Q: What is the target, and where does the binder sit?

A: It is a DUF1844 domain-containing protein, or possibly one domain of it, from unclassified Candidatus Omnitrophota. The site is mostly helical, with a hydrophobic stretch, several acidic residues and some loops, including the N-terminus.

Q: Here are the sequences.

Target: MEASFSLFITGLMMEALLSLGELEHPVTHKKESNFQHAKLLIDTLEMLHKKTRNNLSKDEEEALNSVLYDLRMRFVSKVSEGDNK

Starting binder: MPSLDELLEEMRELFMDAAEDLEGEEREEYIEEVEEVFEDYEEAAEDDEDRGIKLLYGLYRLFIIYEKYLPDEGGDEFSEVFERLNSQLLKSL

This is the structural model for those sequences.
Amino acid sequence: MEASFSLFITGLMMEALLSLGELEHPVTHKKESNFQHAKLLIDTLEMLHKKTRNNLSKDEEEALNSVLYDLRMRFVSKVSEGDNK
Amino acid sequence: MPSLDELLEEMRELFMDAAEDLEGEEREEYIEEVEEVFEDYEEAAEDDEDRGIKLLYGLYRLFIIYEKYLPDEGGDEFSEVFERLNSQLLKSL
Repeated sequence: MEASFSLFITGLMMEALLSLGELEHPVTHKKESNFQHAKLLIDTLEMLHKKTRNNLSKDEEEALNSVLYDLRMRFVSKVSEGDNK
Repeated sequence: MPSLDELLEEMRELFMDAAEDLEGEEREEYIEEVEEVFEDYEEAAEDDEDRGIKLLYGLYRLFIIYEKYLPDEGGDEFSEVFERLNSQLLKSL
């Protein structure tokens, strides 16, 4: 298997979605949340975005931007749900 | 050029063909894990507004299965299909 930036980004996105409770774990079939971990994964993607500035293909840049936008929106929504306790 | 459905079928065939490299209980576990992913794909495709995310999650699960069972084998074919599927799904977010 060859290393792929886009596949690596997808992996981080999936881990973040699992940590946000957006996806059921495939073994337990439960949605569980760890917002500290989700934030770390999103911050990691932001750090990667900065370190790869001007070094990504057009498709890679668009993919990373879309992933970050989606995760940021979901994070805000999930945190807002928790604050309504 | 291939449609999303054609790429998904190509991925399924590639993973099922690779089961021939495994034996006994390991082969059975591999087949069960792979089939579970594609069953979840079929469920997601019917009514789900988050279909793209669920397909990407299936791809992620297949990558984990690949690394668990097939780390030393024929990576060029797998790499090509993983990359094409991943790229198509990310563009549709």

What are the outcomes based on?

A: All structures and binding outcomes here are computed predictions, and none has been measured.

Q: The first variant combines binder mutations Y60→Q and E83→K. Y60 lies against target G11, M14 and E15, hydrogen-bonding to E15, while E83 hydrogen-bonds to target S4. What happens?

A: It ranks far worse than the start, which remains the current lead. No reliable bound arrangement emerges, so neither new contacts nor blame can be assigned.

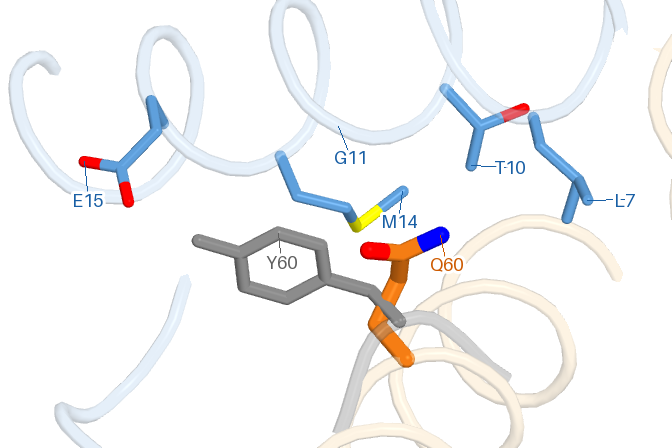
Y60→Q near target L7, T10, G11, M14 and E15, with the old side chain gray, the new one orange and target residues blue. Throughout, dashed lines are the polar contacts of just the one model drawn; the description keeps to bonds found in a majority of the models.

Q: F82 rests against target M1 and L7. What about F82→W?

A: Predicted binding is weaker. Tryptophan keeps the same partners and contacts appear elsewhere, so the contacts don't explain the drop.

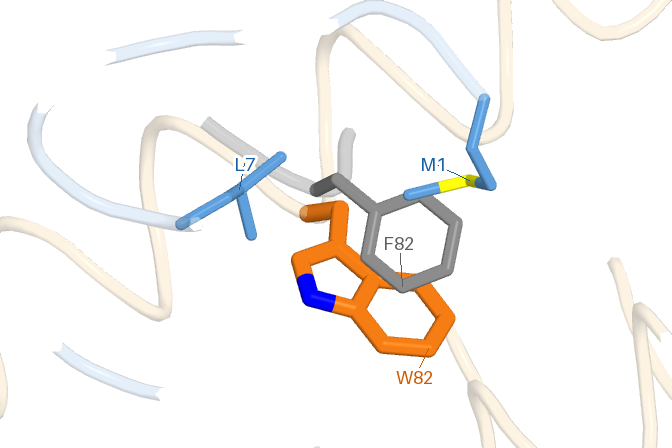
F82→W with target M1 and L7.

Q: Next come Y57→W, F63→S and N86→A. Y57 covers target M14, L18, L23 and P26, and F63 meets target M1. N86 touches target L7 and hydrogen-bonds to T10 and the S6 backbone.

A: This variant ranks better and becomes the current lead. W57 keeps the same partners, S63 meets target L7, and A86 touches target S6. Binder D72 gains a backbone hydrogen bond with target M1. The larger ring may cover its hydrophobic patch more fully, but the mutations share the credit.

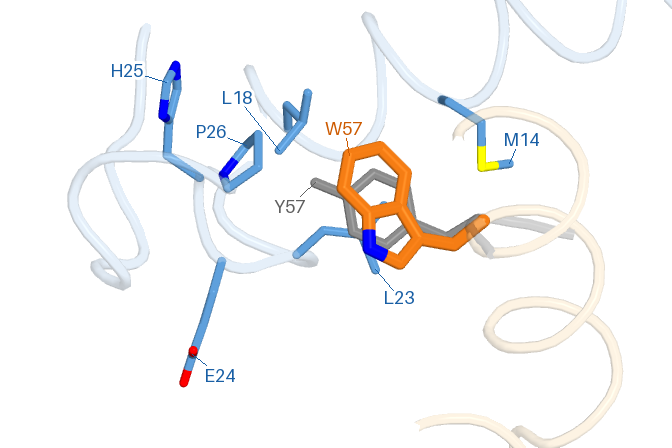
Y57→W among target M14, L18, L23, E24, H25 and P26.

Q: What about L56→I, W57→Y and S79→D? L56 touches target T10 and M14, W57 covers that patch, and S79 hydrogen-bonds to the backbone of target E2.

A: Computed binding goes down sharply. I56 loses target T10, and Y57 loses target L18 and P26 while hydrogen-bonding to the E24 backbone. D79 keeps its hydrogen bond but puts negative charge beside target E2. Poorer packing and repulsion may both contribute.

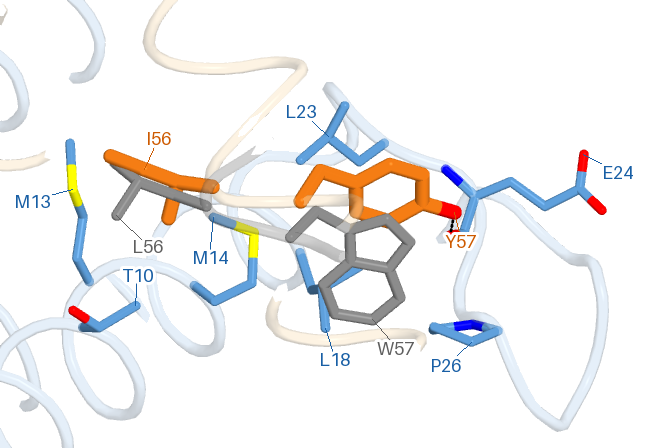
W57→Y and L56→I with target T10, M13, M14, L18, L23, E24 and P26.

Q: G75 only grazes target M1, and L90 nestles among target S6, I9, A63 and V67. How do G75→D and L90→F fare?

A: The pair is predicted to destabilize the complex greatly. D75 has no lasting contact, and F90 trades target S6 and I9 for T10 and a backbone hydrogen bond to S66. The ring may fit poorly, or the binder's loop may need glycine's flexibility.

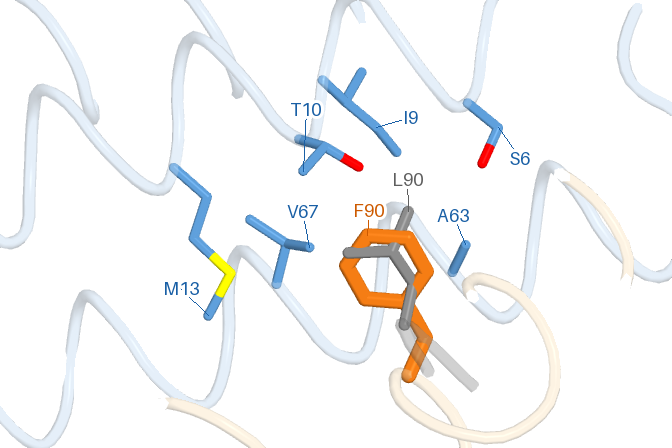
L90→F among target S6, I9, T10, M13, A63 and V67.

Q: S87 brushes target S6 and D59. What does S87→I do?

A: Predicted binding is stronger, and the mutation joins the current lead. Isoleucine sits firmly against both residues, probably filling space that serine leaves open. Even polar residues offer carbon atoms for packing.

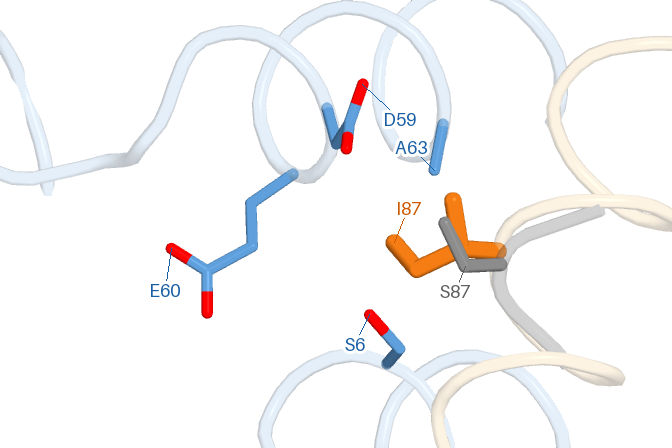
S87→I near target S6, D59, E60 and A63.

Q: And A45→V, at a loop position with no lasting target contact?

A: It ranks about the same, so the lead keeps alanine. Valine makes no steady contact either.

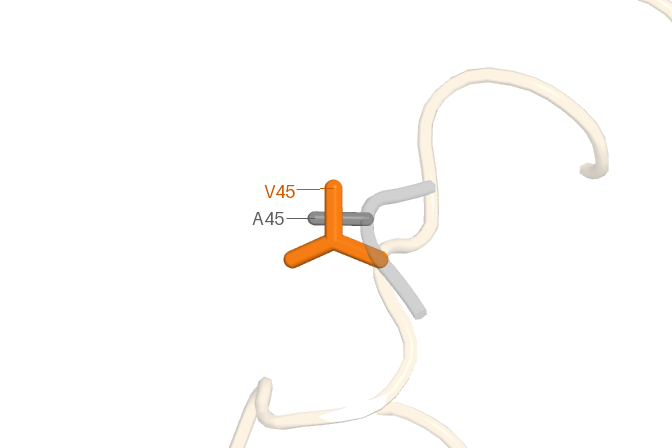
A45→V, with no target residue near enough to draw.

Q: Now take L59→Y, D72→E and E73→D. L59 touches target L7, D72 has its backbone bond with target M1, and E73 has no steady partner.

A: The variant ranks much worse. Y59 adds target T10, E72 keeps the backbone bond, and D73 grazes target M1. However, binder Y60, F82 and A86 lose contacts with target E15, L7 and S6, respectively. The bulky tyrosine may disturb its neighbors, though it isn't tested alone.

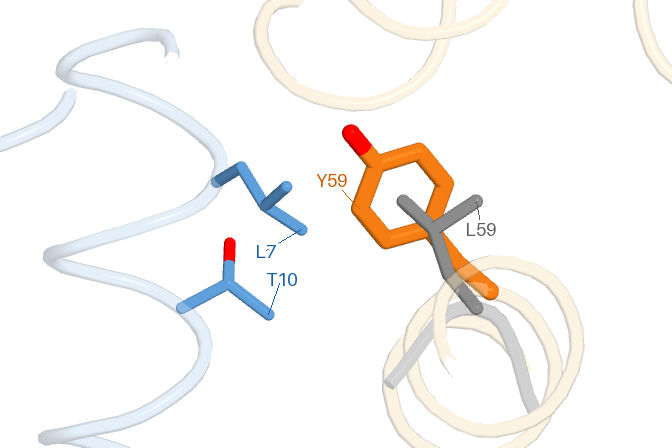
L59→Y with target L7 and T10.

Q: Y66 leans on target M1. How does Y66→V compare?

A: Computed binding goes down. Valine still touches that methionine, but tyrosine's shape may suit it better, since sulfur often interacts favorably with aromatic rings.

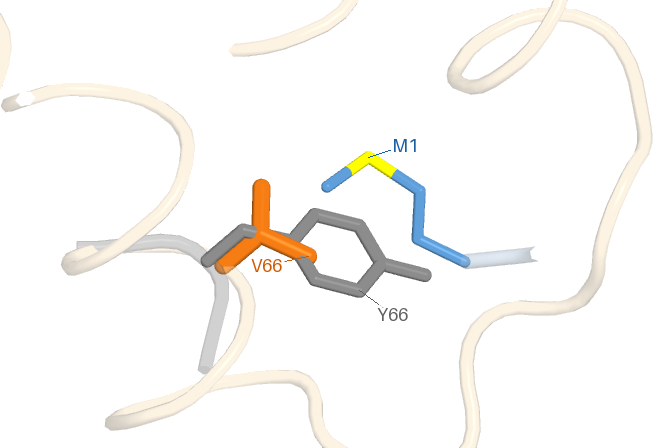
Y66→V beside target M1.

Q: K91 forms salt bridges with target D59 and E62 and touches A63. What follows from K91→Y?

A: Predicted binding is far weaker. Tyrosine touches and hydrogen-bonds to both acidic residues, but it is neutral. This patch apparently favors a positive charge.

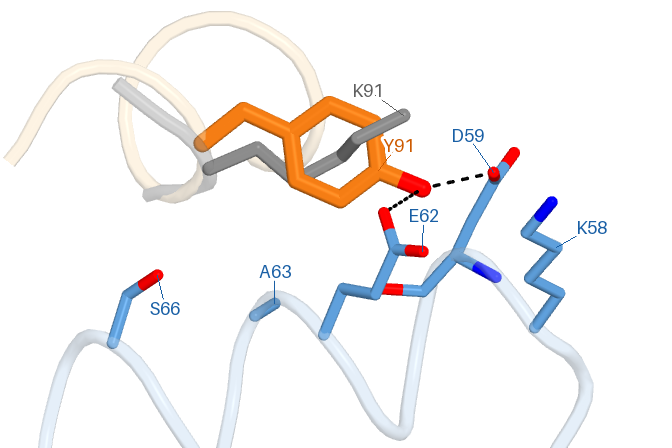
K91→Y near target K58, D59, E62, A63 and S66.

Q: Consider L56→F, Y60→E and L93→M. L56 meets target M14, Y60 touches target G11 and M14 and hydrogen-bonds to E15, and L93 lies against target M13, S66 and V67.

A: It ranks far worse, with no dependable placement of the binder. A glutamate near target E15 could be repelled, but that is conjecture.

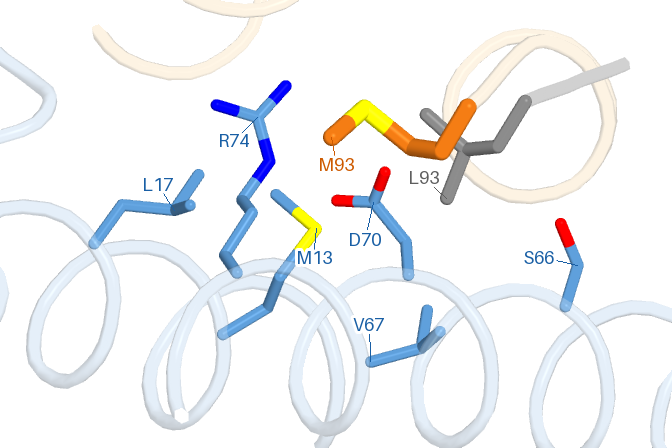
L93→M with target M13, L17, S66, V67, D70 and R74.

Q: E32, in the binder's second helix, has no steady target contact. What about E32→K?

A: Computed binding is essentially unchanged, and the lead stays. Lysine finds no partner either, which likely explains why reversing the charge matters little.

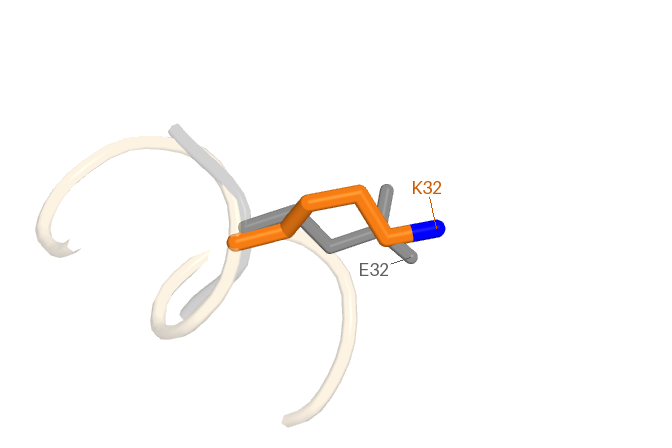
E32→K, with no target residue within drawing range.

Q: What does W57→Y do alone, where tryptophan covers target M14, L18, L23 and P26?

A: It is predicted to destabilize the complex. Tyrosine hydrogen-bonds to the backbone of target E24 but loses L18. This isolates position 57 and suggests that broad hydrophobic coverage is worth more here than the added hydrogen bond.

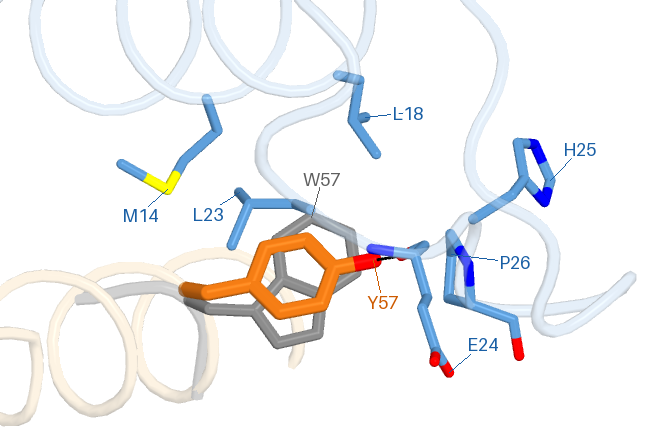
W57→Y among target M14, L18, L23, E24, H25 and P26.

Q: Next are D50→K, Y66→W and E83→R. D50 brushes target R74, Y66 leans on target M1, and E83 hydrogen-bonds to target S4 and S6, close to acidic E60.

A: Computed binding falls steeply. K50 only skims target E22, W66 target M1, and R83 the two serines. Losing the hydrogen bonds and loosening the methionine contact are both plausible causes.

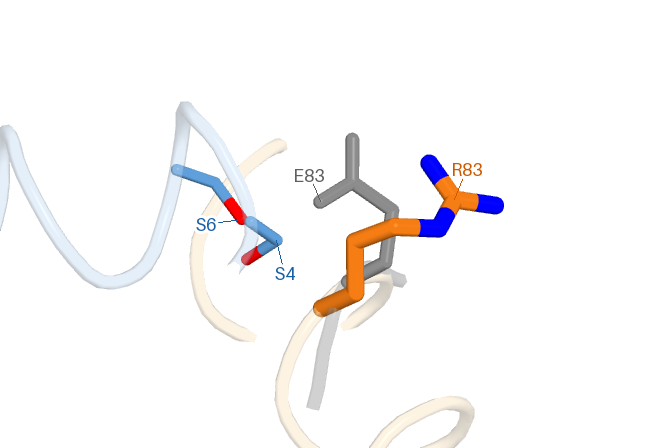
E83→R with target S4 and S6.

Q: How about S79→E, L90→Q and L93→V? S79 hydrogen-bonds to the target E2 backbone, L90 touches target S6, I9, A63 and V67, and L93 meets target M13, S66 and V67.

A: This ranks much worse. E79 loses its hydrogen bond and brings like charge near target E2. Q90 hydrogen-bonds to target T10 and the S6 backbone but loses I9, while V93 swaps target V67 for D70. The new polar bonds may not repay the lost hydrophobic packing and added repulsion.

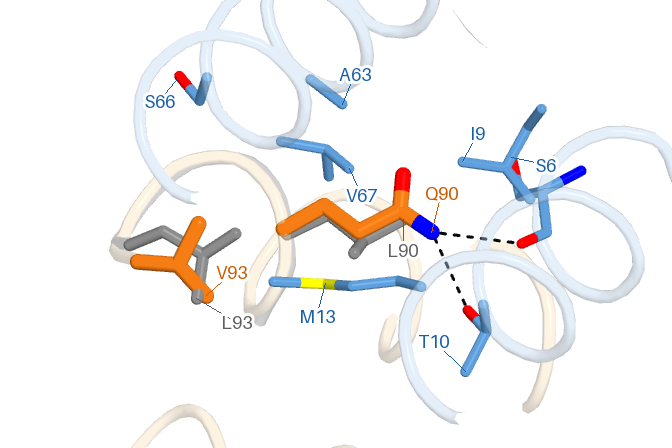
L90→Q and L93→V with target S6, I9, T10, M13, A63, S66 and V67.

Q: And D50→N, Y66→I and E83→D, again at the positions facing target R74, M1 and the S4 and S6 pair?

A: Predicted binding is much weaker. N50 loses its faint contact, but I66 still touches target M1 and D83 keeps its hydrogen bonds. The contacts explain little, although the result fits a preference for tyrosine at 66.

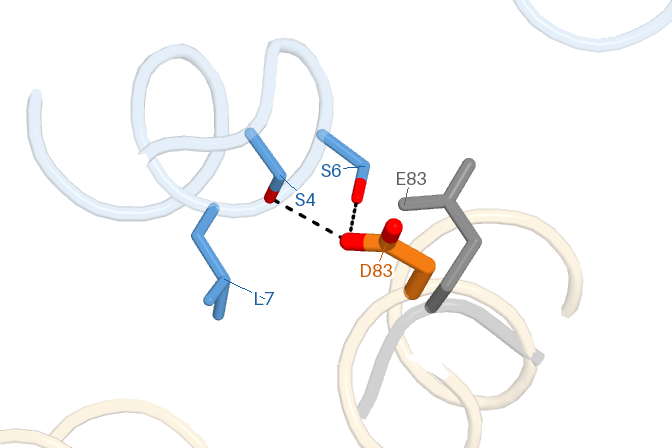
E83→D near target S4, S6 and L7.

Q: The binder's own L7 has no steady target contact, and A86 touches target S6. What do L7→M and A86→L do?

A: They are predicted to stabilize the complex, and both enter the current lead. M7 makes no steady contact, whereas L86 spans target S6, L7 and T10. Binder L56 also gains target T10 and Y60 gains target L7, although Y60 and S79 lose their hydrogen bonds. Fuller packing around L86 is the likelier cause, but it isn't isolated.

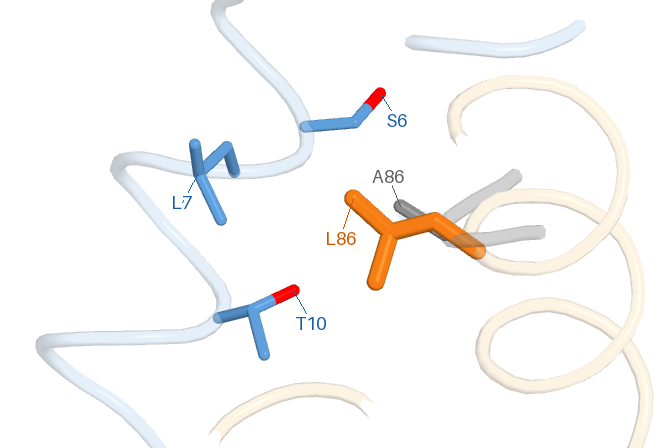
A86→L with target S6, L7 and T10.

Q: Y60 now covers target L7, T10, G11 and M14, and K91 has its salt bridges to target D59 and E62. What about Y60→H with K91→E?

A: Computed binding drops heavily. H60 retains only target M14, and E91 faces the acidic pair with a like charge. Lost coverage and repulsion probably both matter.

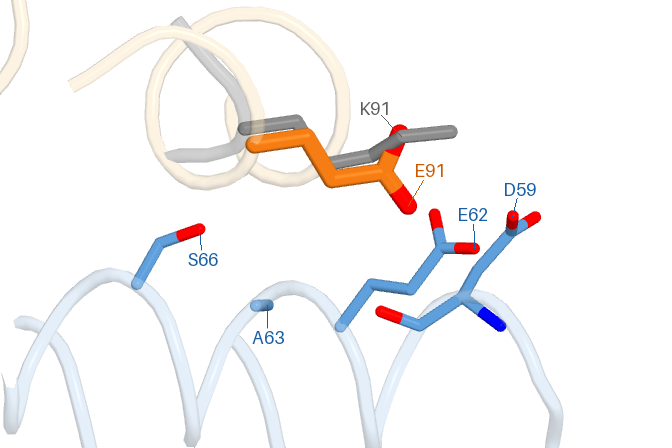
K91→E near target D59, E62, A63 and S66.

Q: Then Y66→I, I87→N and L93→M? Y66 touches target M1, I87 target D59, and L93 target M13, S66 and V67.

A: The variant ranks far worse. I66 and M93 keep their partners, while N87 leaves target D59 to hydrogen-bond with S6. Binder L56 loses target T10 and M14, and Y60 loses target L7. That suggests a wider loosening, which can't be pinned on one mutation.

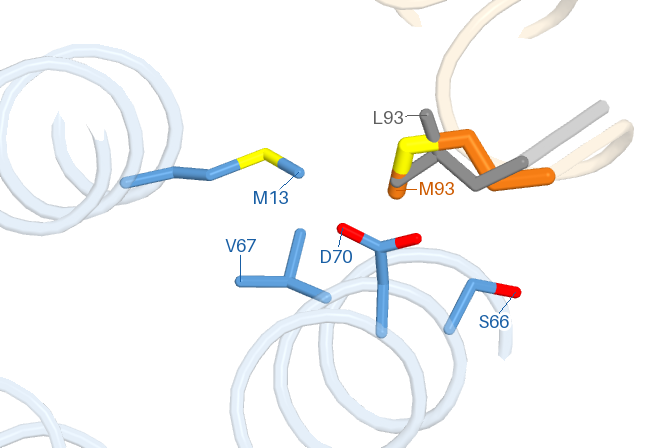
L93→M with target M13, S66, V67 and D70.

Q: Which design is best overall?

A: The current lead, carrying L7→M, Y57→W, F63→S, N86→L (by way of alanine) and S87→I. It ranks far better than the start, and its interface is predicted with confidence.

Final binder: MPSLDEMLEEMRELFMDAAEDLEGEEREEYIEEVEEVFEDYEEAAEDDEDRGIKLLWGLYRLSIIYEKYLPDEGGDEFSEVFERLLIQLLKSL

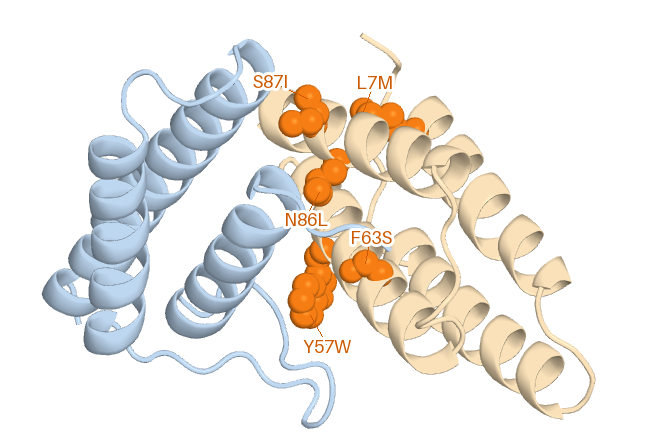
The whole final complex, with the target pale blue, the binder pale orange and side chains that differ from the start as orange spheres.

Q: So what does this target want from a binder?

A: The predictions favor close hydrophobic packing from the binder's third and fourth helices. Single mutations support tryptophan at 57 over target M14, L23 and P26, tyrosine at 66 and phenylalanine at 82 against target M1, and isoleucine at 87 beside target D59. They also support a positive charge at 91, opposite target D59 and E62.

Combined mutations give less certain support for tyrosine at 60 and leucines at 56 and 86 around target L7, T10 and M14. The same goes for leucines at 90 and 93 near target A63 and V67, and glutamate at 83 for target S4 and S6.

The predictions argue against acidic residues at 79 or 91, trading packing for a hydrogen bond, and adding bulk indiscriminately, as with tryptophan at 82. The mutations at 32 and 45, off the interface, offer no predicted gain.